# Redesigning a minibinder against VirB9

The target is the P-type conjugative transfer protein VirB9.

Target sequence: MKYYHKITLCLLALILPNLVSAEELHNPSQQGLKVDSRIKTFVYDESDIYKIVVHKGFQTSIELGSNEEVETISLGAPYAWTITPVGRRIFIKPHEENIHTNMSIITNKRSYQFEVLAKKPSNKIDDRLAYVVRFYYPSNNNNDQ

Starting binder: MEYEFRTDNAYMRITRDPDGPITIQSYGYPASLGENVKFRFRLAAEEDLTEEQARRQFEAFID

The two are predicted to dock like this:
């Protein structure tokens, strides 16, 4: 008797995936667009603030320029983040949600200003969600020193 | 402030010199990155980390 209730719940769950499959066929193209939007390429400008959303429990990489290494990071809630620099990449991972902070990254070459919002993962579209952050450096050829 | 965490395959030291920034120095093999990592950087923060907060930094690094 007790085990039949658990079996019934499992059977109900199996039926639900079939209905989801039908809906997936109705809206197939929207999944591909989300992947492209989660790689953010900004044009570097020392006066800009780069606004991004990151998800609790997910890792976001920030790719810096050639031969660039982080020296100092400043942010308002340092205890809520794990930050792992690897060469010219910086991996950040929020441990908490609903954190809104600025973040300054100072490197051997440049400084960067970010506005970062850590959120719980959801299916809502957010233009600022970033898994990878990259930069285009307009004066990179003039900045070979 | 000074915290030091060590396992067989990972290390993290978190210190603050008087009136200075926090320095985080680490090496190890974080599973999420799949490669050996060694780094040192300064964290400009007014407050020291508690031991629990510092341990969370290390545990999240190696996970």
């Amino acid at each position: 008797m007790k085990y039949y209730h658990k079996i019934t719940l499992c059977l109900l769950a199996l039926i639900l995936p079939n209905l989801v499959s039908a809906e997936e066929l109705h809206n197939p193209s929207q999944q591909g667009l989300k992947v492209d939007s989660r790689i953010k390429t900004f044009v570097y400008d020392e006066s800009d603030i780069y606004k991004i959303v990151v998800h609790k429990g997910f890792q976001t990489s920030i790719e810096l320029g050639s031969n660039e290494e982080v020296e100092t990071i400043s942010l308002g809630a340092p205890y809520a983040w794990t930050i792992t620099p690897v060469g010219r990449r910086i991996f950040i991972k929020p441990h908490e949600e609903n954190i809104h902070t600025n973040m300054s990254i100072i490197t051997n070459k440049r400084s960067y200003q970010f506005e970062v919002l850590a959120k719980k993962p959801s299916n809502k579209i957010d233009d600022r969600l970033a898994y990878v952050v990259r930069f285009y450096y307009p004066s990179n050829n003039n900045n070979d020193q | 402030m000074e915290y030091e965490f060590r396992t067989d395959n990972a290390y993290m030291r978190i210190t603050r010199d008087p009136d200075g920034p926090i320095t985080i120095q680490s090496y190890g093999y974080p599973a999420s990155l799949g490669e050996n990592v060694k780094f040192r950087f300064r964290l400009a923060a007014e407050e020291d980390l508690t031991e629990e907060q510092a341990r969370r930094q290390f545990e999240a690094f190696i996970d």

Every structure and outcome here is a computational prediction, and nothing has been measured.

## Leu43Ala

The starting design is the first template, meaning the best design so far. Its strand residue Leu43, which rests against target Pro78, becomes alanine. The variant scores below the template. Ala43 only grazes target Ile73, and binder Arg42 stops packing against target Thr72, so a methyl group is probably too small here.

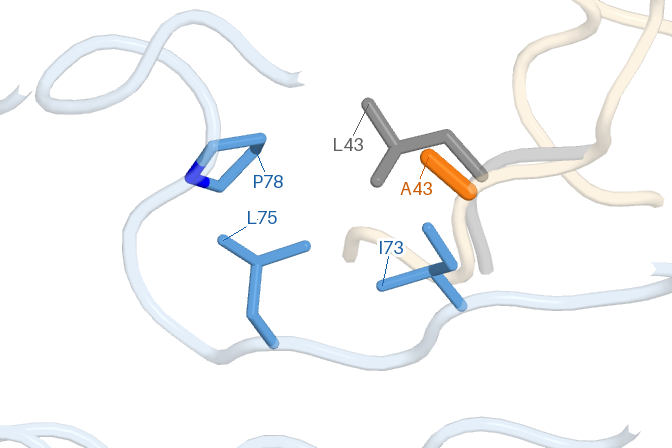
Leu43Ala, with the old side chain in gray, the new one in orange, and target Ile73, Leu75 and Pro78 in blue. Each close-up shows one of several predicted models, with close polar atoms joined by dashes; a bond that most other predictions lack is treated as absent in the text.

## Arg56Phe

In the binder's helix, Arg56 lies against target His95 and forms a salt bridge with target Glu96. With phenylalanine there, the predicted effect is positive, and the variant becomes the template. Phe56 keeps the His95 contact without the salt bridge. Binder Gln57 gains a hydrogen bond to the backbone of target Tyr79, which may help, but several contacts elsewhere disappear, leaving the cause uncertain.

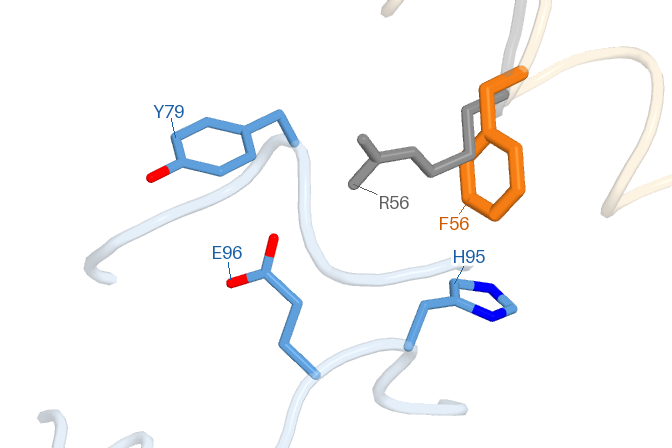
Arg56Phe with target Tyr79, His95 and Glu96.

## Ala44Asp, Phe56Arg and Ile62Leu

Binder Ala44 pairs with the backbone of target Ile73 and touches target Ser74. Phe56, which returns to arginine, contacts target His95, while binder Ile62 has no consistent target partner. The combination scores above the template and replaces it.

Asp44 adds a hydrogen bond from its backbone to Ser74, and binder residues 42, 43 and 45 gain contacts with target Thr72, Ile73 and Pro78, respectively. The strand may be better seated, though no single substitution can take the credit.

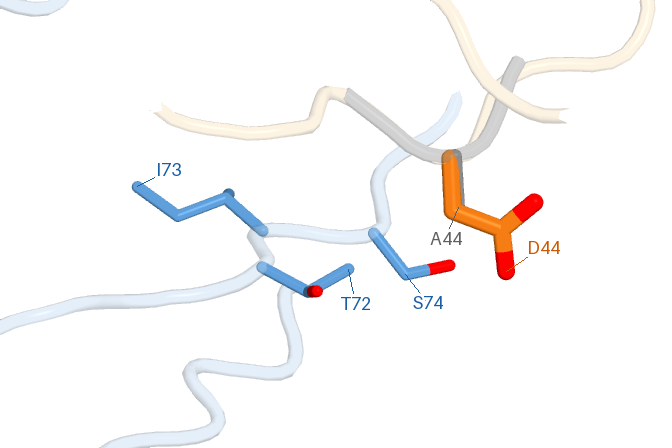
Ala44Asp beside target Thr72, Ile73 and Ser74.

## Phe41Leu

Leucine replaces Phe41, a binder strand residue nestled among target Ile73, Ile83 and Pro85. The predicted effect is positive, so Leu41 is carried forward. It keeps the same partners, while binder Ile22 reaches target Pro78 and Gln57 settles against target Thr82. A smaller hydrophobic side chain may let the surfaces fit more closely, even though Arg42 loses its backbone pairing with target Glu71.

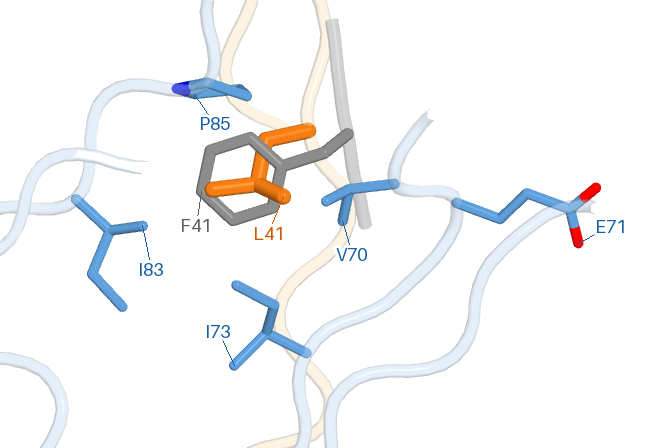
Phe41Leu among target Ile73, Ile83 and Pro85.

## Leu33Ala, Leu43Ile and Glu47Gln

In the template, Leu33 touches target Phe91, Leu43 target Ile73, and Glu47 target Pro78. Changing all three gives a variant that scores far below it. Ala33 still reaches Phe91, but Ile43 and Gln47 merely brush the target. Looser packing is a plausible cause, with each substitution's share unknown.

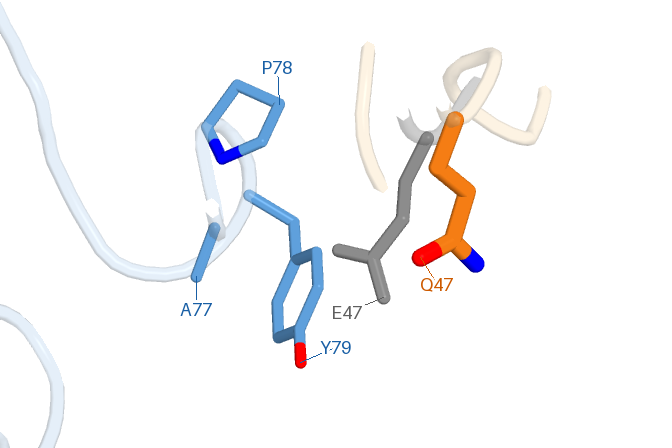
Glu47Gln near target Ala77, Pro78 and Tyr79.

## Phe39Gly

Glycine removes the binder strand's Phe39 ring, which covers target Thr84 and Pro85. The predicted effect is strongly negative. Gly39 makes no lasting contact with the target. The lost packing is the likely cost, and glycine's flexibility may also unsettle the strand.

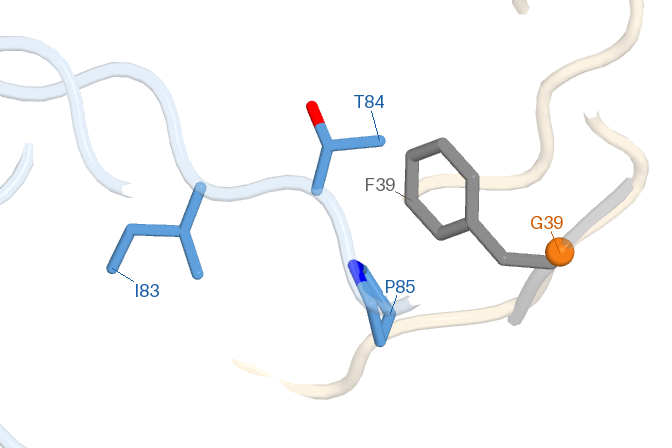
Phe39Gly with target Ile83, Thr84 and Pro85.

## Arg42Leu

Binder Arg42 leans on target Thr72, hydrogen-bonds to it, and pairs with the backbone of target Ile73. The leucine variant scores about level with the template and is not kept. Leu42 loses the Thr72 hydrogen bond but preserves the packing and backbone pairing, suggesting that those matter more.

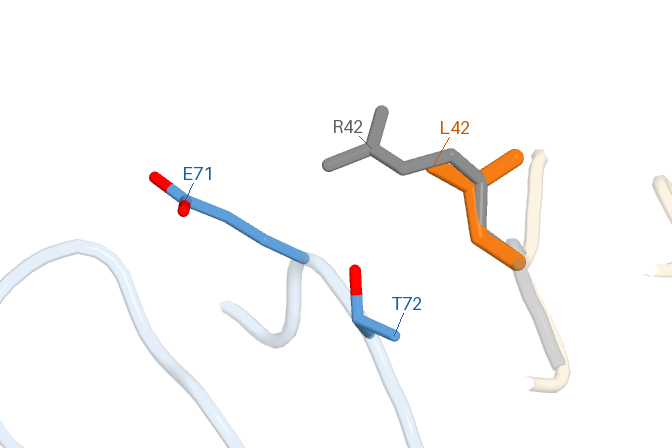
Arg42Leu beside target Glu71 and Thr72.

## Leu49Lys

Leu49, in a binder loop, sits against target Pro78 and Tyr79. With lysine in its place, the design scores far below the template. No reliable bound arrangement is predicted, so new contacts cannot be read. The proline and tyrosine rings offer a largely nonpolar surface, which probably suits a charged side chain poorly.

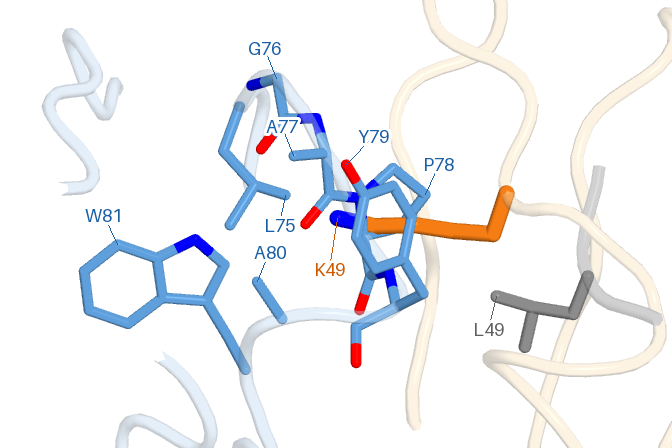
Leu49Lys, overlaid on the template's pose, with target Pro78, Tyr79 and their neighbors.

## Glu47Met

In the same binder loop, methionine replaces Glu47, which touches target Pro78. The predicted effect is roughly neutral, and glutamate stays. Met47 reaches target Tyr79 as well as Pro78, a reminder that an added contact need not improve a design.

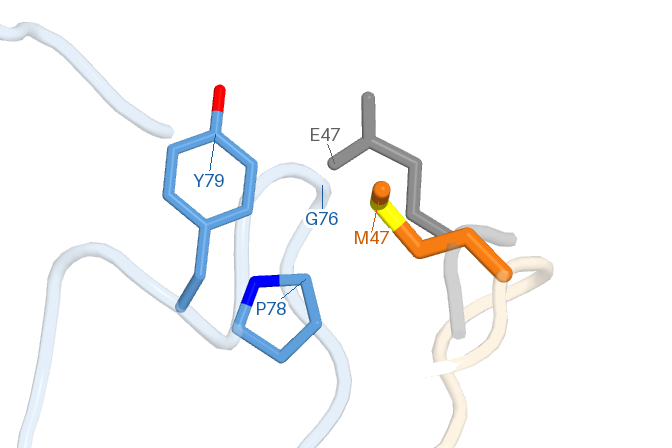
Glu47Met near target Gly76, Pro78 and Tyr79, with the template overlaid on the variant's pose.

## Phe61His

Phe61 projects from the binder's helix onto target Thr84. Histidine here has a strongly negative predicted effect. His61 touches target Thr82 and Thr84 and hydrogen-bonds to the latter, but binder Gln57 loses both its hydrogen bond and its packing with Thr82. The new bond may not repay that disruption or the cost of shielding a more polar ring from water.

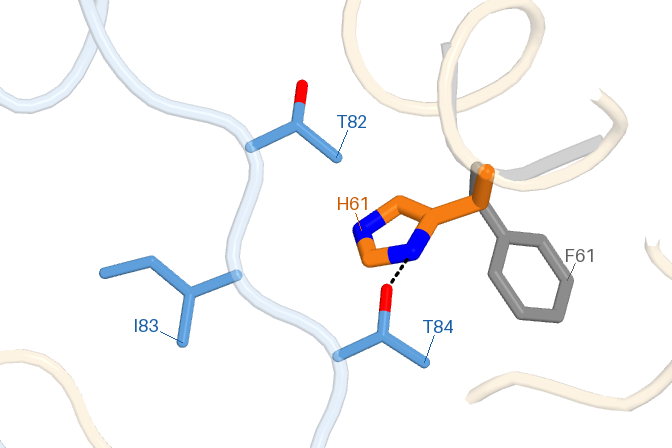
Phe61His with target Thr82, Ile83 and Thr84.

## Val37Ser, Leu41Phe and Gln57Leu

Binder Val37 contacts target Val86, and Leu41 meets target Ile73, Ile83 and Pro85. Binder Gln57 hydrogen-bonds to target Thr82 and the target backbone at Pro78 and Trp81. This variant scores far below the template and has no dependable predicted placement. Serine offers less nonpolar surface and leucine cannot make glutamine's side-chain hydrogen bonds. Either could contribute, as could restoring Phe41.

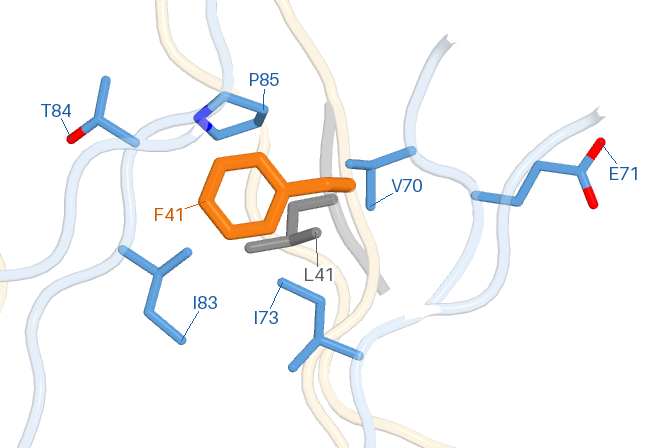
Leu41Phe, overlaid on the template's pose, among target Ile73, Ile83 and Pro85.

## Leu33Phe, Asp44Leu and Glu47Gln

Binder Leu33 and Glu47 touch target Phe91 and Pro78, respectively, while Asp44 hydrogen-bonds along the target strand from Ile73 to Leu75. Together, the substitutions have a large negative predicted effect. Where the binder sits becomes uncertain, so contacts cannot reveal which change is responsible.

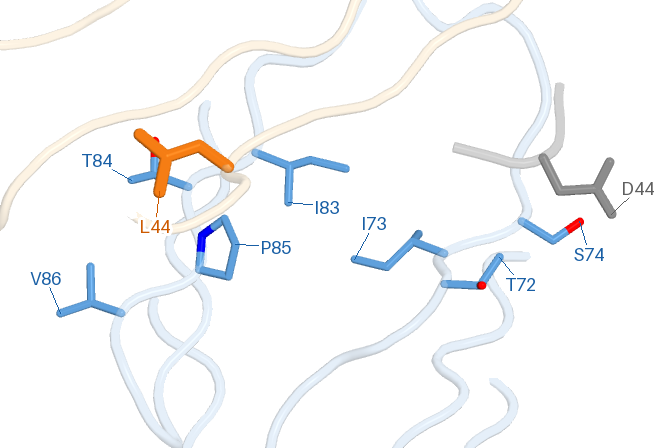
Asp44Leu, overlaid on the template's pose, near target Thr72, Ile73 and Ser74.

## Phe39Glu, Leu49Met and Gln57Glu

This variant alters Phe39 over target Thr84 and Pro85, Leu49 against target Pro78 and Tyr79, and Gln57, which bonds to target Pro78, Trp81 and Thr82. It scores far below the template, and no convincing complex emerges. Glu39 would put charge where a hydrophobic ring sits, and charged Glu57 cannot donate hydrogen bonds as glutamine does. Both are plausible causes, but neither is isolated.

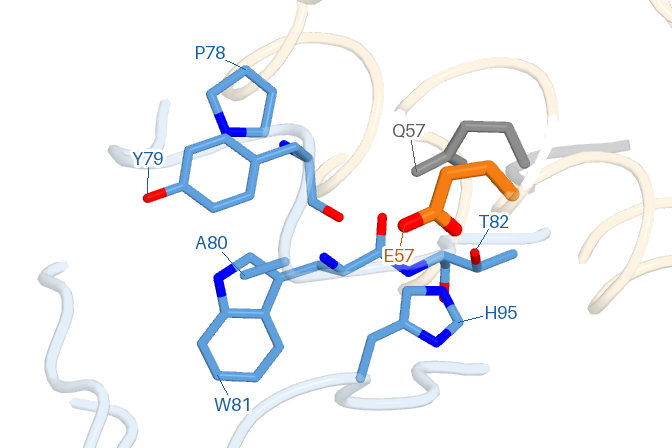
Gln57Glu, overlaid on the template's pose, with target Pro78, Trp81 and Thr82.

## Asp44Asn, Leu49Phe and Phe61Tyr

Binder Asp44 runs alongside target Ile73 to Leu75, Leu49 meets target Pro78 and Tyr79, and Phe61 meets target Thr84. The predicted effect of replacing them together is negative. The new residues keep those partners, and Asn44 also touches target Thr72, but binder Ile22, Glu47 and Gln57 lose packing contacts. The bulkier side chains may be nudging the surfaces apart.

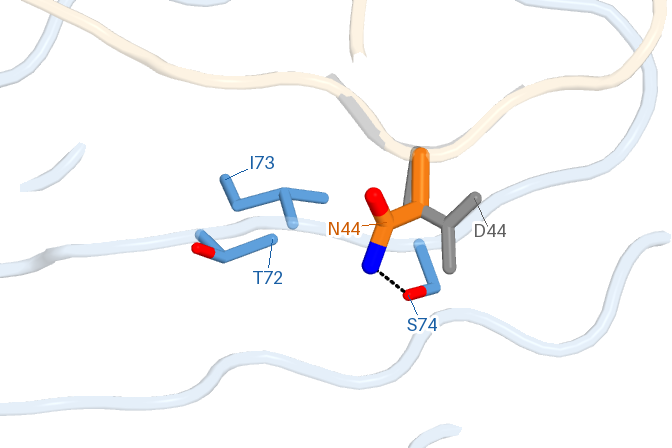
Asp44Asn beside target Thr72, Ile73 and Ser74.

## Leu41Phe, Leu43Phe and Ala45Trp

Aromatic residues replace binder Leu41 and Leu43, which share target Ile73 as a partner, and Ala45, which touches target Pro78. The result scores far below the template. Phe43 additionally reaches target Leu75 and Pro78, and Trp45 reaches target Gly76. Backbone pairing returns at target Glu71 but breaks between Asp44 and Leu75, suggesting that the combined bulk lifts one end of the binder strand.

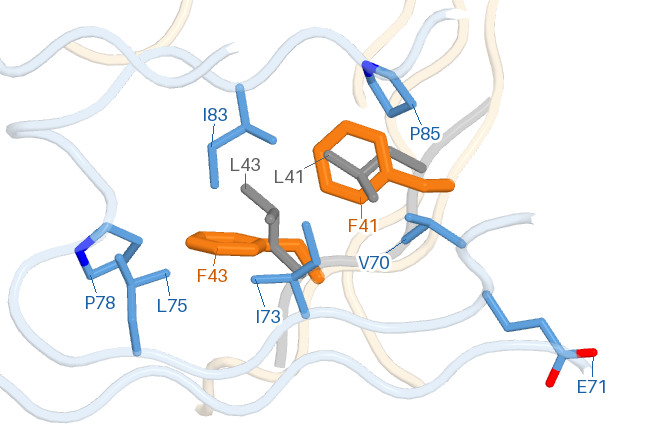
Leu41Phe and Leu43Phe with target Ile73, Leu75, Pro78, Ile83 and Pro85.

## Leu33Phe

Binder loop residue Leu33, which lies against target Phe91, now changes to phenylalanine alone. The predicted effect is negative. Phe33 adds a contact with target Val86, but hydrogen bonds from binder Ser32 to target Gln59 and from Arg42 to target Thr72 disappear. Accommodating the ring may shift the binder.

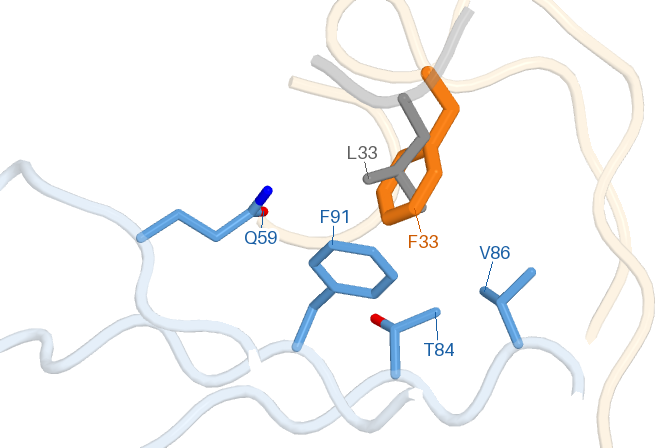
Leu33Phe with target Gln59, Thr84, Val86 and Phe91.

## The resulting design

The best design overall carries Phe41Leu, Ala44Asp and Ile62Leu, with arginine restored at position 56. It scores far above the starting binder, and its interface is predicted with confidence.

Final binder: MEYEFRTDNAYMRITRDPDGPITIQSYGYPASLGENVKFRLRLDAEEDLTEEQARRQFEAFLD

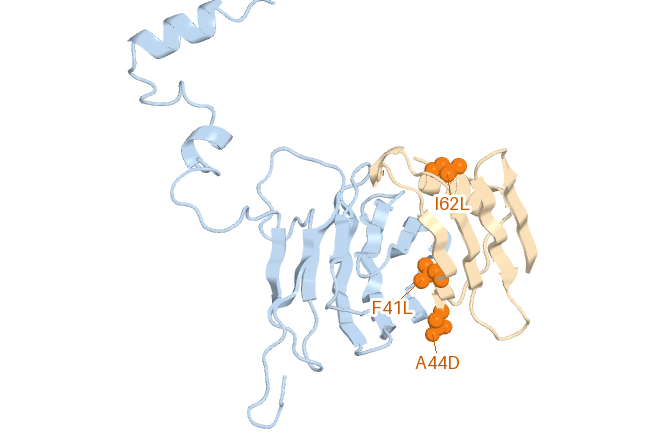
The final complex, with the target in pale blue, the binder in pale orange and the side chains that differ from the start as orange spheres.

## What VirB9 wants from a binder

The predictions favor a binder strand whose backbone at positions 42 and 44 pairs with target Ile73 and Leu75. Position 42 accepts arginine or leucine, but the hydrophobic positions nearby appear more selective: phenylalanine at 39 over target Thr84 and Pro85, and medium-sized leucines at 41 and 43 around target Ile73.

Beyond the strand, the favored design places Leu33 against target Phe91, Leu49 against target Pro78 and Tyr79, and the nonpolar Phe61 ring against target Thr84. Its Gln57 amide supplies hydrogen bonds around target Trp81, although that position is never changed alone.

The predictions argue against stripping side chains from binder positions 39 or 43, putting lysine at 49 or histidine at 61, and adding aromatic bulk at 33 or across 41, 43 and 45 together. Extra contacts seem to be worth little when they displace existing hydrogen bonds.